# Substitutions in an antibody Fv against the Ferroplasma DNA polymerase beta subunit

The target is the DNA polymerase beta subunit from Ferroplasma.

Target sequence: MQKKYSNSVPKIYKLDYKLIMDKLKEYANRCEAKGSVLTILIGSLAKKDYSPFSDADIVIINKTQKNIIDFLAPDMPIDIEPRLYTINEIYNMSKEKKRIVYEMVKNGIVLSGDKDLLDKIRELYYR

Starting Fv: VH: QVQLVQSGAEVKKPGASVKVSCKASGYTFTSYDIHWVRQAPGQGLEWMGYIRILTGRAKYNEKFKGKATMTSDTSASTAYMELSSLRSDDTAVYYCARGDPDDFALDYWGQGTTVTVSS VL: DIVMTQSPSTLSASVGDRVTITCKASQSTESALAWYQQKPGKAPKLLISDASKLQSGVPSRFSGSGSGTEFTLTISSLQPDDFATYFCQQLYSYPITFGQGTKLEIK

Folding the sequences together gives this model.
Amino acid sequence: MQKKYSNSVPKIYKLDYKLIMDKLKEYANRCEAKGSVLTILIGSLAKKDYSPFSDADIVIINKTQKNIIDFLAPDMPIDIEPRLYTINEIYNMSKEKKRIVYEMVKNGIVLSGDKDLLDKIRELYYR
Amino acid sequence: QVQLVQSGAEVKKPGASVKVSCKASGYTFTSYDIHWVRQAPGQGLEWMGYIRILTGRAKYNEKFKGKATMTSDTSASTAYMELSSLRSDDTAVYYCARGDPDDFALDYWGQGTTVTVSS
Amino acid sequence: DIVMTQSPSTLSASVGDRVTITCKASQSTESALAWYQQKPGKAPKLLISDASKLQSGVPSRFSGSGSGTEFTLTISSLQPDDFATYFCQQLYSYPITFGQGTKLEIK
């Protein structure tokens, strides 16, 4: 008898990808209501290379600087790892070819917001 | 100018705990992660986890869950790692390293803290 | 876990030599790979990120190449300061993993 499920695994025994994605879109709608202009899933969930213990890495772009505590979501069935940027910050990071921008444009899944902004980000990254 | 200065070497008996500190200077502490990496004598590097200073949340390598606890004090620009229930195979050099959450590399490292567990 | 395998484990070379160290990943890391240099009793030093991005202050004789599962660190003309152990590291997926190291020794 394996101890895998009784001592270390949260109450979610299997990662139901469809349920998690629906909840992440719900989270992204909350971000948009707070003024976020683009919300993108990156990391193992976006690459479908995940485990039951994976976090949801979420890039959240706003017009102005926001407080990270307003984007923590302890009510979610998966840990949210929010990454907050202003439009200006993400443009600069794109020009600097930061790895997270590569992950956004190559492997990212848009949860909500302005896809034209993502196209601009992609253009800056590859210029 | 970026610098990570770790606490001094520790000699412990099996079953004890140790808390290693990592004091950062020369950059905005809350803008970066602090990773912990161990190197047992004559061995390679093993990633233990990180703490995201901005949120205070830690992410652990499963191997070290229950062994390591990562915390920070933003007012002191210091990260900590506590190892509990020490065993002789916990003898290693423990490094803290700065991780840019926007890039995937550990760009500045502390000098290392040797923890020796002897029975 | 992604296993990173370096070759060779030990490399003997002379000052002025061109040396190449290889890192192979058990699955694709795309370009999420870094190279570190470590001297005895010292912390590792970041040389290259994103497979080929040379870090500030690192001599131009160091270069990195590769993508997917195979990566190479090259030193074009070995200097006395380059005798050290070299590690590759992936951050494509957690847990972060390192290669076992390549020790570069003076011949």

All structures and outcomes here are computed predictions, and none has been measured in the laboratory.

## L:Glu30 to Trp

Changing L:Glu30 to Trp in CDR-L1 sharply decreases predicted affinity. (H: and L: mark the antibody's heavy and light chains, unprefixed residues belong to the target, and each chain is numbered sequentially.)

The glutamate forms a salt bridge with Arg99 and a hydrogen bond with Asn107, although it lies near the like charge of Glu103. With tryptophan, the complex cannot be modelled reliably. A bulky ring probably suits this polar patch poorly, and the starting design remains the running best.

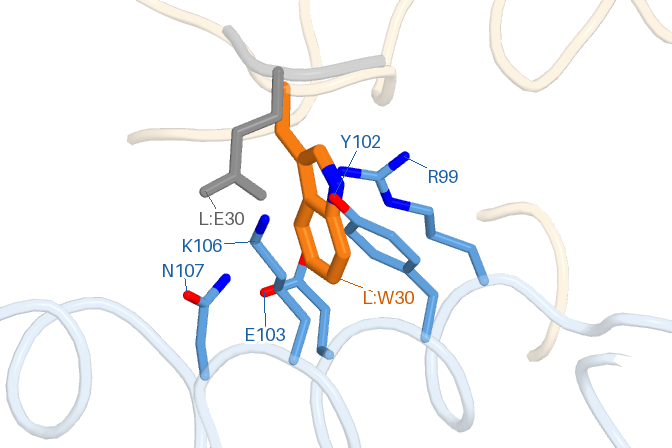
L:Glu30 (gray) to Trp (orange), overlaid on the earlier pose, with target residues Arg99, Tyr102, Glu103, Lys106 and Asn107 in blue. In every panel, a dashed line is a polar contact in that particular model; only those that persist from model to model count as bonds in the text.

## L:Ser31 to Ile

Predicted affinity increases with L:Ser31 to Ile, one position along CDR-L1. Serine hydrogen-bonds to Arg99, whereas isoleucine rests against Tyr102. Covering an aromatic ring with a branched hydrocarbon may be worth more than a hydrogen bond that water could also supply. This candidate becomes the running best.

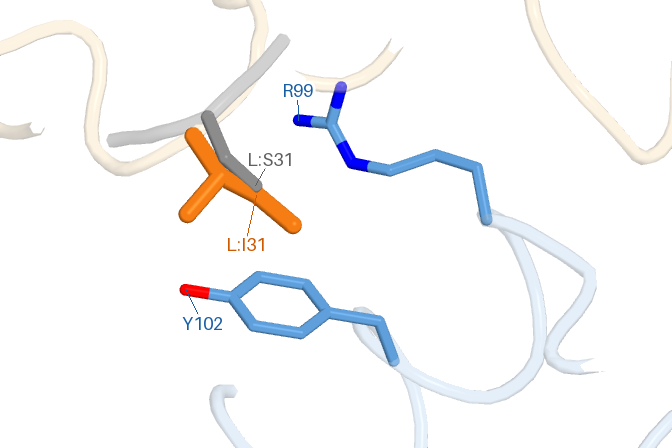
L:Ser31 to Ile, with target residues Arg99 and Tyr102.

## L:Tyr92 to Leu

In CDR-L3, L:Tyr92 to Leu brings a large decrease in predicted affinity and is dropped. The tyrosine lies against Lys47 and hydrogen-bonds to it through its own backbone. The leucine candidate has no dependable placement on the target. Since leucine could offer the same backbone bond, the loss likely traces to the tyrosine side chain.

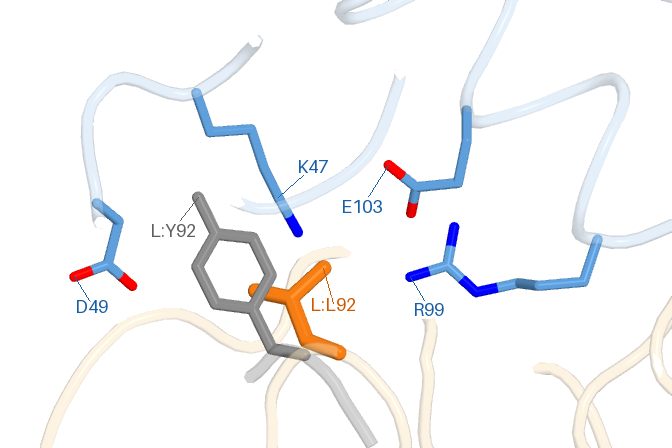
L:Tyr92 to Leu, near target residues Lys47, Asp49, Arg99 and Glu103.

## H:Arg57 to Ser

Shortening H:Arg57 to Ser in CDR-H2 decreases predicted affinity. Arginine makes salt bridges with Asp79 and Glu81 and a hydrogen bond to the backbone of Ile80, while serine holds no lasting contact. A new contact between L:Glu30 and Tyr102 does not make up the difference. This acidic stretch seems to favor a long, positive side chain, and the arginine stays.

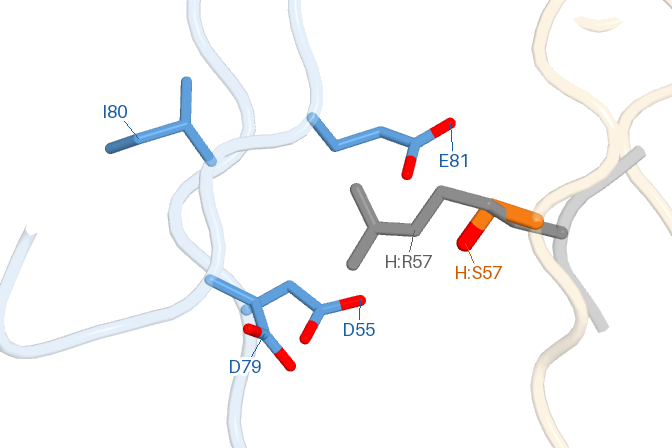
H:Arg57 to Ser, with target residues Asp55, Asp79, Ile80 and Glu81.

## L:Ala32 to Phe

The candidate carrying L:Ala32 to Phe in CDR-L1 shows a steep decrease in predicted affinity. Alanine only grazes Arg99, and phenylalanine presses against both Arg99 and Tyr102. Elsewhere, however, H:Phe104 loses contact with Ile100, and L:Glu30 loses its hydrogen bond to Asn107 while moving clear of Glu103. The ring may make its own contacts by displacing its neighbors. The running best is unchanged.

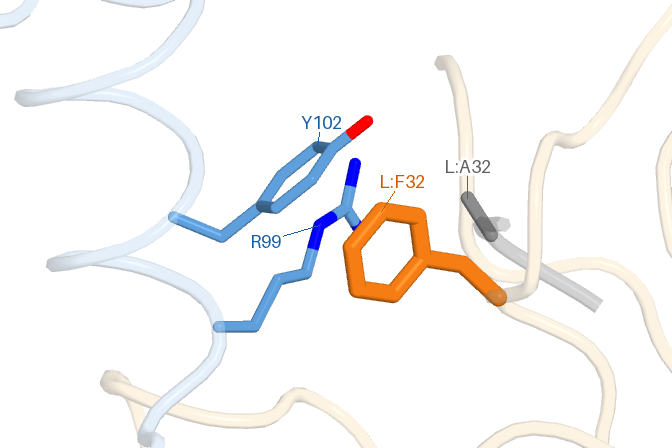
L:Ala32 to Phe, beside target residues Arg99 and Tyr102.

## H:Asp102 to Phe

With H:Asp102 to Phe in CDR-H3, predicted affinity decreases greatly. The aspartate nestles among Tyr85, Met93 and Ile100 and hydrogen-bonds to Tyr85, while its backbone bonds to the backbones of Arg99 and Ile100. Phenylalanine yields no trustworthy model of the complex and is set aside. Although the surroundings are partly hydrophobic, a rigid ring may be too large to let the backbones pair.

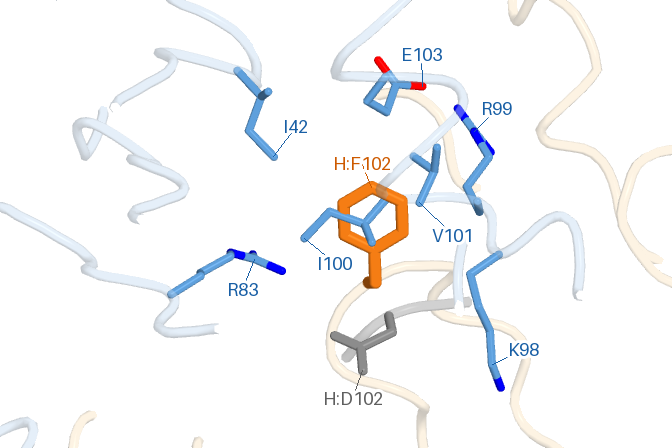
H:Asp102 to Phe, overlaid on the earlier pose, with target residues including Arg83, Lys98, Arg99 and Ile100.

## H:Arg52 to Tyr

A large decrease in predicted affinity follows H:Arg52 to Tyr in CDR-H2. Arginine forms a salt bridge with Glu81, despite sitting near the positive Arg83. Tyrosine hardly engages Glu81, and H:Asp102 loses its packing against Ile100. The stiff ring probably cannot meet Glu81 as a flexible polar side chain can, and it is not carried forward.

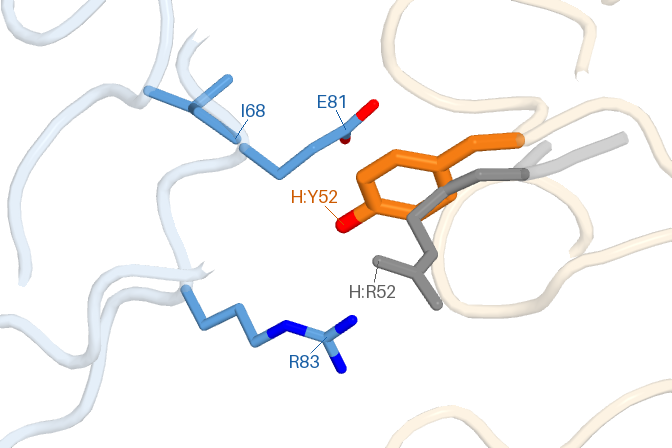
H:Arg52 to Tyr, with target residues Ile68, Glu81 and Arg83.

## L:Lys53 to Trp

Predicted affinity decreases sharply with L:Lys53 to Trp in CDR-L2. The lysine merely brushes Glu96 and Lys97, yet the tryptophan candidate cannot be positioned on the target with any certainty. Such light contacts do not explain so large an effect. The running best keeps its lysine.

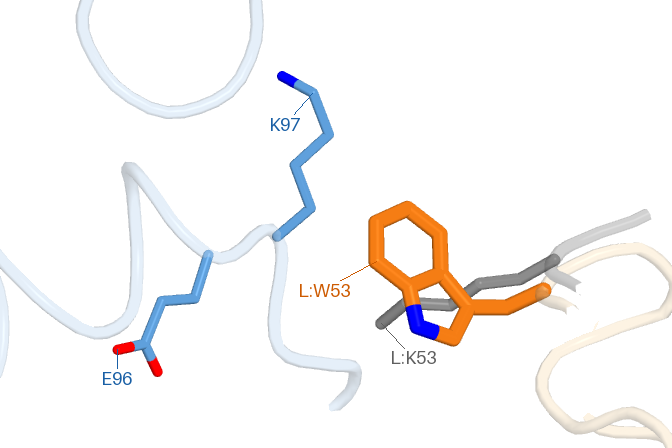
L:Lys53 to Trp, near target residues Glu96 and Lys97.

## H:Asp102 to Gln

Changing H:Asp102 to Gln in CDR-H3 increases predicted affinity. Glutamine preserves the backbone bonds with Arg99 and Ile100 and the packing against Tyr85 and Met93. It gives up the hydrogen bond to Tyr85 but reaches Lys98, and L:Glu30 settles against Tyr102.

A neutral amide is plausibly easier to bury here than a charged carboxylate, and unlike phenylalanine it is slim and flexible. The substitution joins L:Ile31 in the running best.

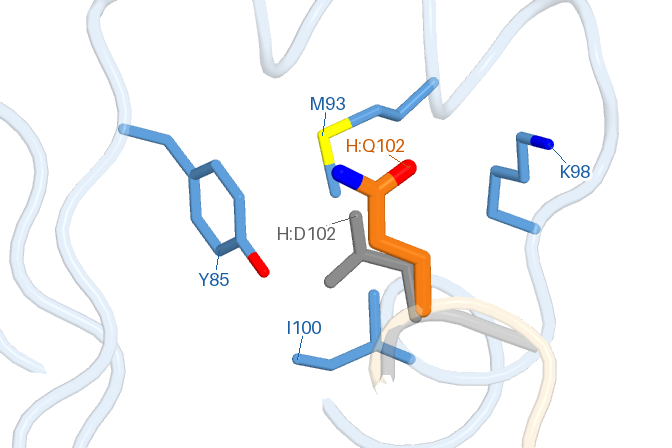
H:Asp102 to Gln, among target residues Tyr85, Met93, Lys98 and Ile100.

## L:Asp50 to Tyr

In CDR-L2, L:Asp50 to Tyr greatly decreases predicted affinity. The aspartate sits against Arg99 and forms a salt bridge with it, whereas no convincing complex emerges with tyrosine. Several antibody loops converge on Arg99, so removing its countercharge while adding bulk probably disturbs a central part of the interface. The aspartate is retained.

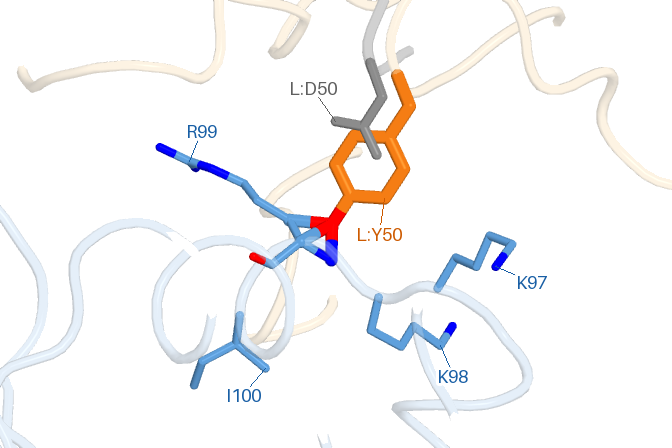
L:Asp50 to Tyr, with target residues Lys97, Lys98, Arg99 and Ile100.

## H:Phe104 to Arg

The substitution H:Phe104 to Arg in CDR-H3 causes a large decrease in predicted affinity and is discarded. The phenyl ring lies against Arg99 and Ile100. With arginine the binding geometry is uncertain, but a likely cause is that it removes a hydrophobic surface and puts a positive charge beside the target's own arginine.

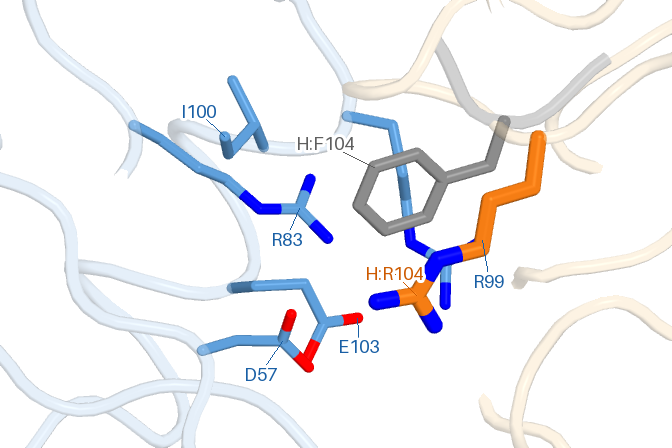
H:Phe104 to Arg, overlaid on the earlier pose, with target residues including Arg83, Arg99, Ile100 and Glu103.

## H:Arg52 to Asn

Predicted affinity is essentially unchanged by H:Arg52 to Asn in CDR-H2. A hydrogen bond to Glu81 replaces the salt bridge, and the like-charge pairing with Arg83 disappears. Weaker attraction and relieved repulsion may roughly cancel. With no clear gain, the running best keeps arginine.

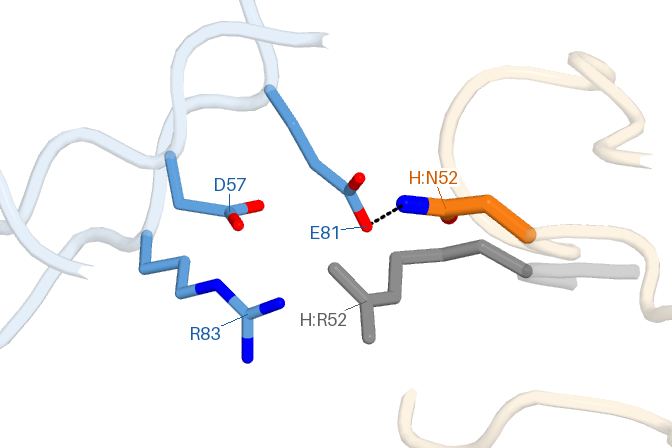
H:Arg52 to Asn, with target residues Asp57, Glu81 and Arg83.

## L:Tyr92 to Glu

Changing L:Tyr92 to Glu in CDR-L3 decreases predicted affinity. Glutamate still lies against Lys47 and adds salt bridges with Lys47 and Arg99, but it lacks tyrosine's backbone hydrogen bond and approaches the negative Glu103. Packing is also lost between H:Arg57 and Asp79 and between L:Glu30 and Tyr102. These costs appear to outweigh the new salt bridges, and tyrosine stays.

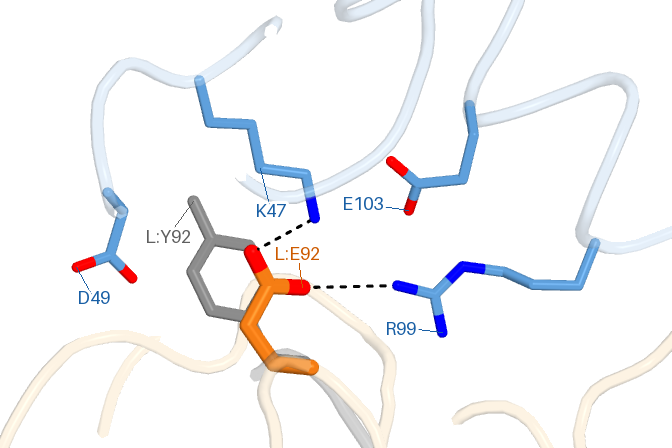
L:Tyr92 to Glu, among target residues Lys47, Asp49, Arg99 and Glu103.

## L:Ala32 to Gly

An increase in predicted affinity comes with L:Ala32 to Gly in CDR-L1. Both residues make only glancing contact with Arg99, but with glycine the backbone of L:Leu91 gains a hydrogen bond to that arginine. Removing the methyl group may give Arg99 room to settle, which would also fit the poor result with phenylalanine here. This candidate is the new running best.

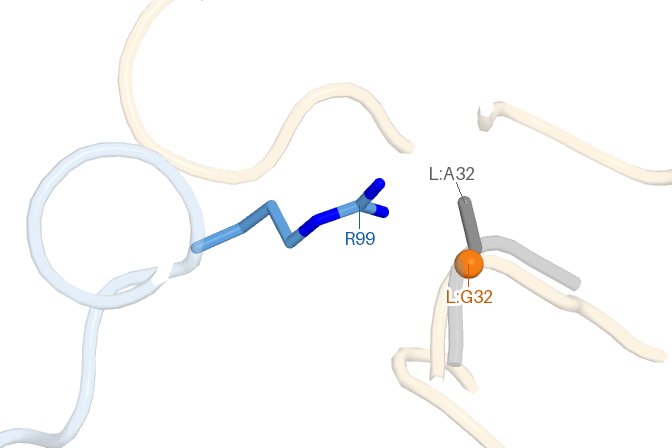
L:Ala32 to Gly, beside target residue Arg99.

## H:Arg52 to Lys

In CDR-H2, H:Arg52 to Lys leaves predicted affinity about level. Lysine touches Glu81 without arginine's salt bridge and remains near the like charge of Arg83. In addition, H:Arg57 loses its bond to the Ile80 backbone, and H:Lys59 its salt bridge with Asp55. The contacts do not show why these losses cost so little. The running best stands.

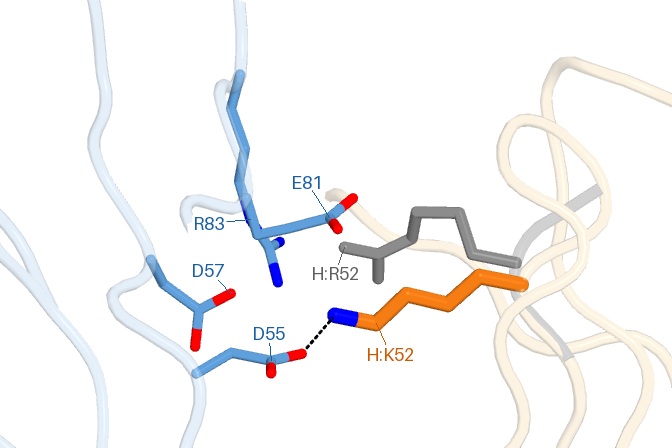
H:Arg52 to Lys, with target residues Asp55, Asp57, Glu81 and Arg83.

## L:Tyr92 to Trp

Predicted affinity decreases with L:Tyr92 to Trp in CDR-L3. Tryptophan keeps tyrosine's contacts with Lys47 and spreads across Arg99, Tyr102, Glu103 and Asn107. Meanwhile L:Glu30 moves away from Glu103 and trades its hydrogen bond to Asn107 for a salt bridge with Lys106. The larger ring may crowd this region, although the contacts alone do not settle the cause. It is not adopted.

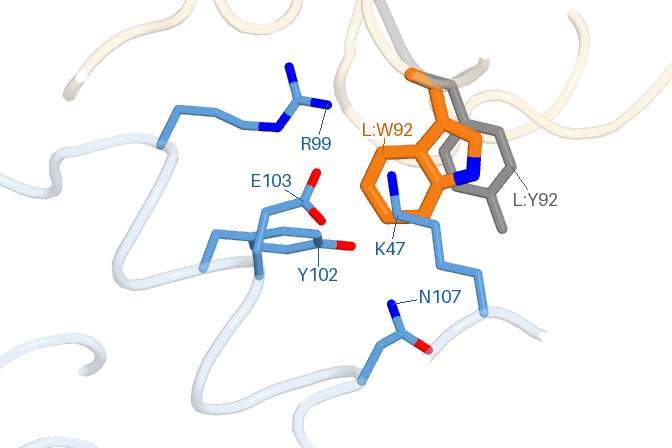
L:Tyr92 to Trp, with target residues Lys47, Arg99, Tyr102, Glu103 and Asn107.

## L:Ser31 to Ile, H:Asp102 to Gln and L:Ala32 to Gly together

The best design overall carries these three substitutions. Its predicted affinity is far higher than that of the starting Fv, and its interface is modelled with confidence.

Final Fv: VH: QVQLVQSGAEVKKPGASVKVSCKASGYTFTSYDIHWVRQAPGQGLEWMGYIRILTGRAKYNEKFKGKATMTSDTSASTAYMELSSLRSDDTAVYYCARGDPQDFALDYWGQGTTVTVSS VL: DIVMTQSPSTLSASVGDRVTITCKASQSTEIGLAWYQQKPGKAPKLLISDASKLQSGVPSRFSGSGSGTEFTLTISSLQPDDFATYFCQQLYSYPITFGQGTKLEIK

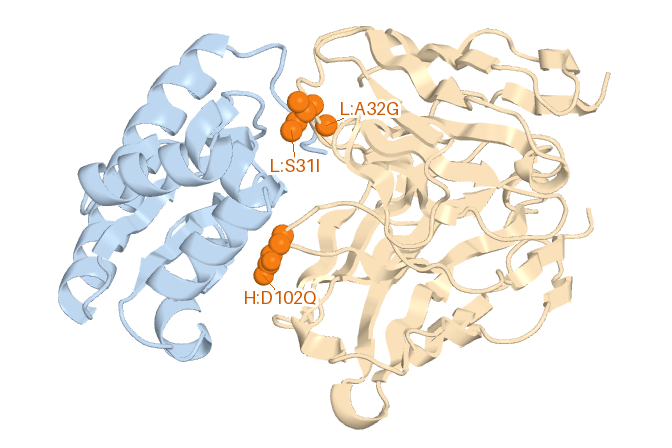
The whole final complex, with the target in pale blue, the antibody in pale orange and the side chains that differ from the start as orange spheres.

## What this target wants from a binder

The predictions favor an interface built around the target's Lys98, Arg99 and Ile100. An acid at L:50 pairs with Arg99, and a hydrophobic ring at H:104 covers Arg99 and Ile100. At H:102, where the backbones pair, neutral and flexible glutamine fares best of the residues tried. H:Asp103 adds a salt bridge to Lys98, although no candidate tests it.

In the light chain, the models prefer glutamate over tryptophan at L:30, a branched hydrophobic side chain at L:31 against Tyr102, and as little bulk as possible at L:32. Beside Lys47, tyrosine at L:92 outperforms leucine, glutamate and tryptophan.

Along the target's Asp79 to Glu81, the predictions favor a long, positive side chain at H:57. Position H:52 is more tolerant, accepting arginine, asparagine or lysine about equally.

The substitutions they disfavor most are new aromatic rings at L:30, L:32, L:50, L:53, H:52 or H:102, leucine at L:92, and arginine at H:104. Extra contacts at one position can accompany lower predicted affinity, so each substitution is best judged together with its effects on its neighbors.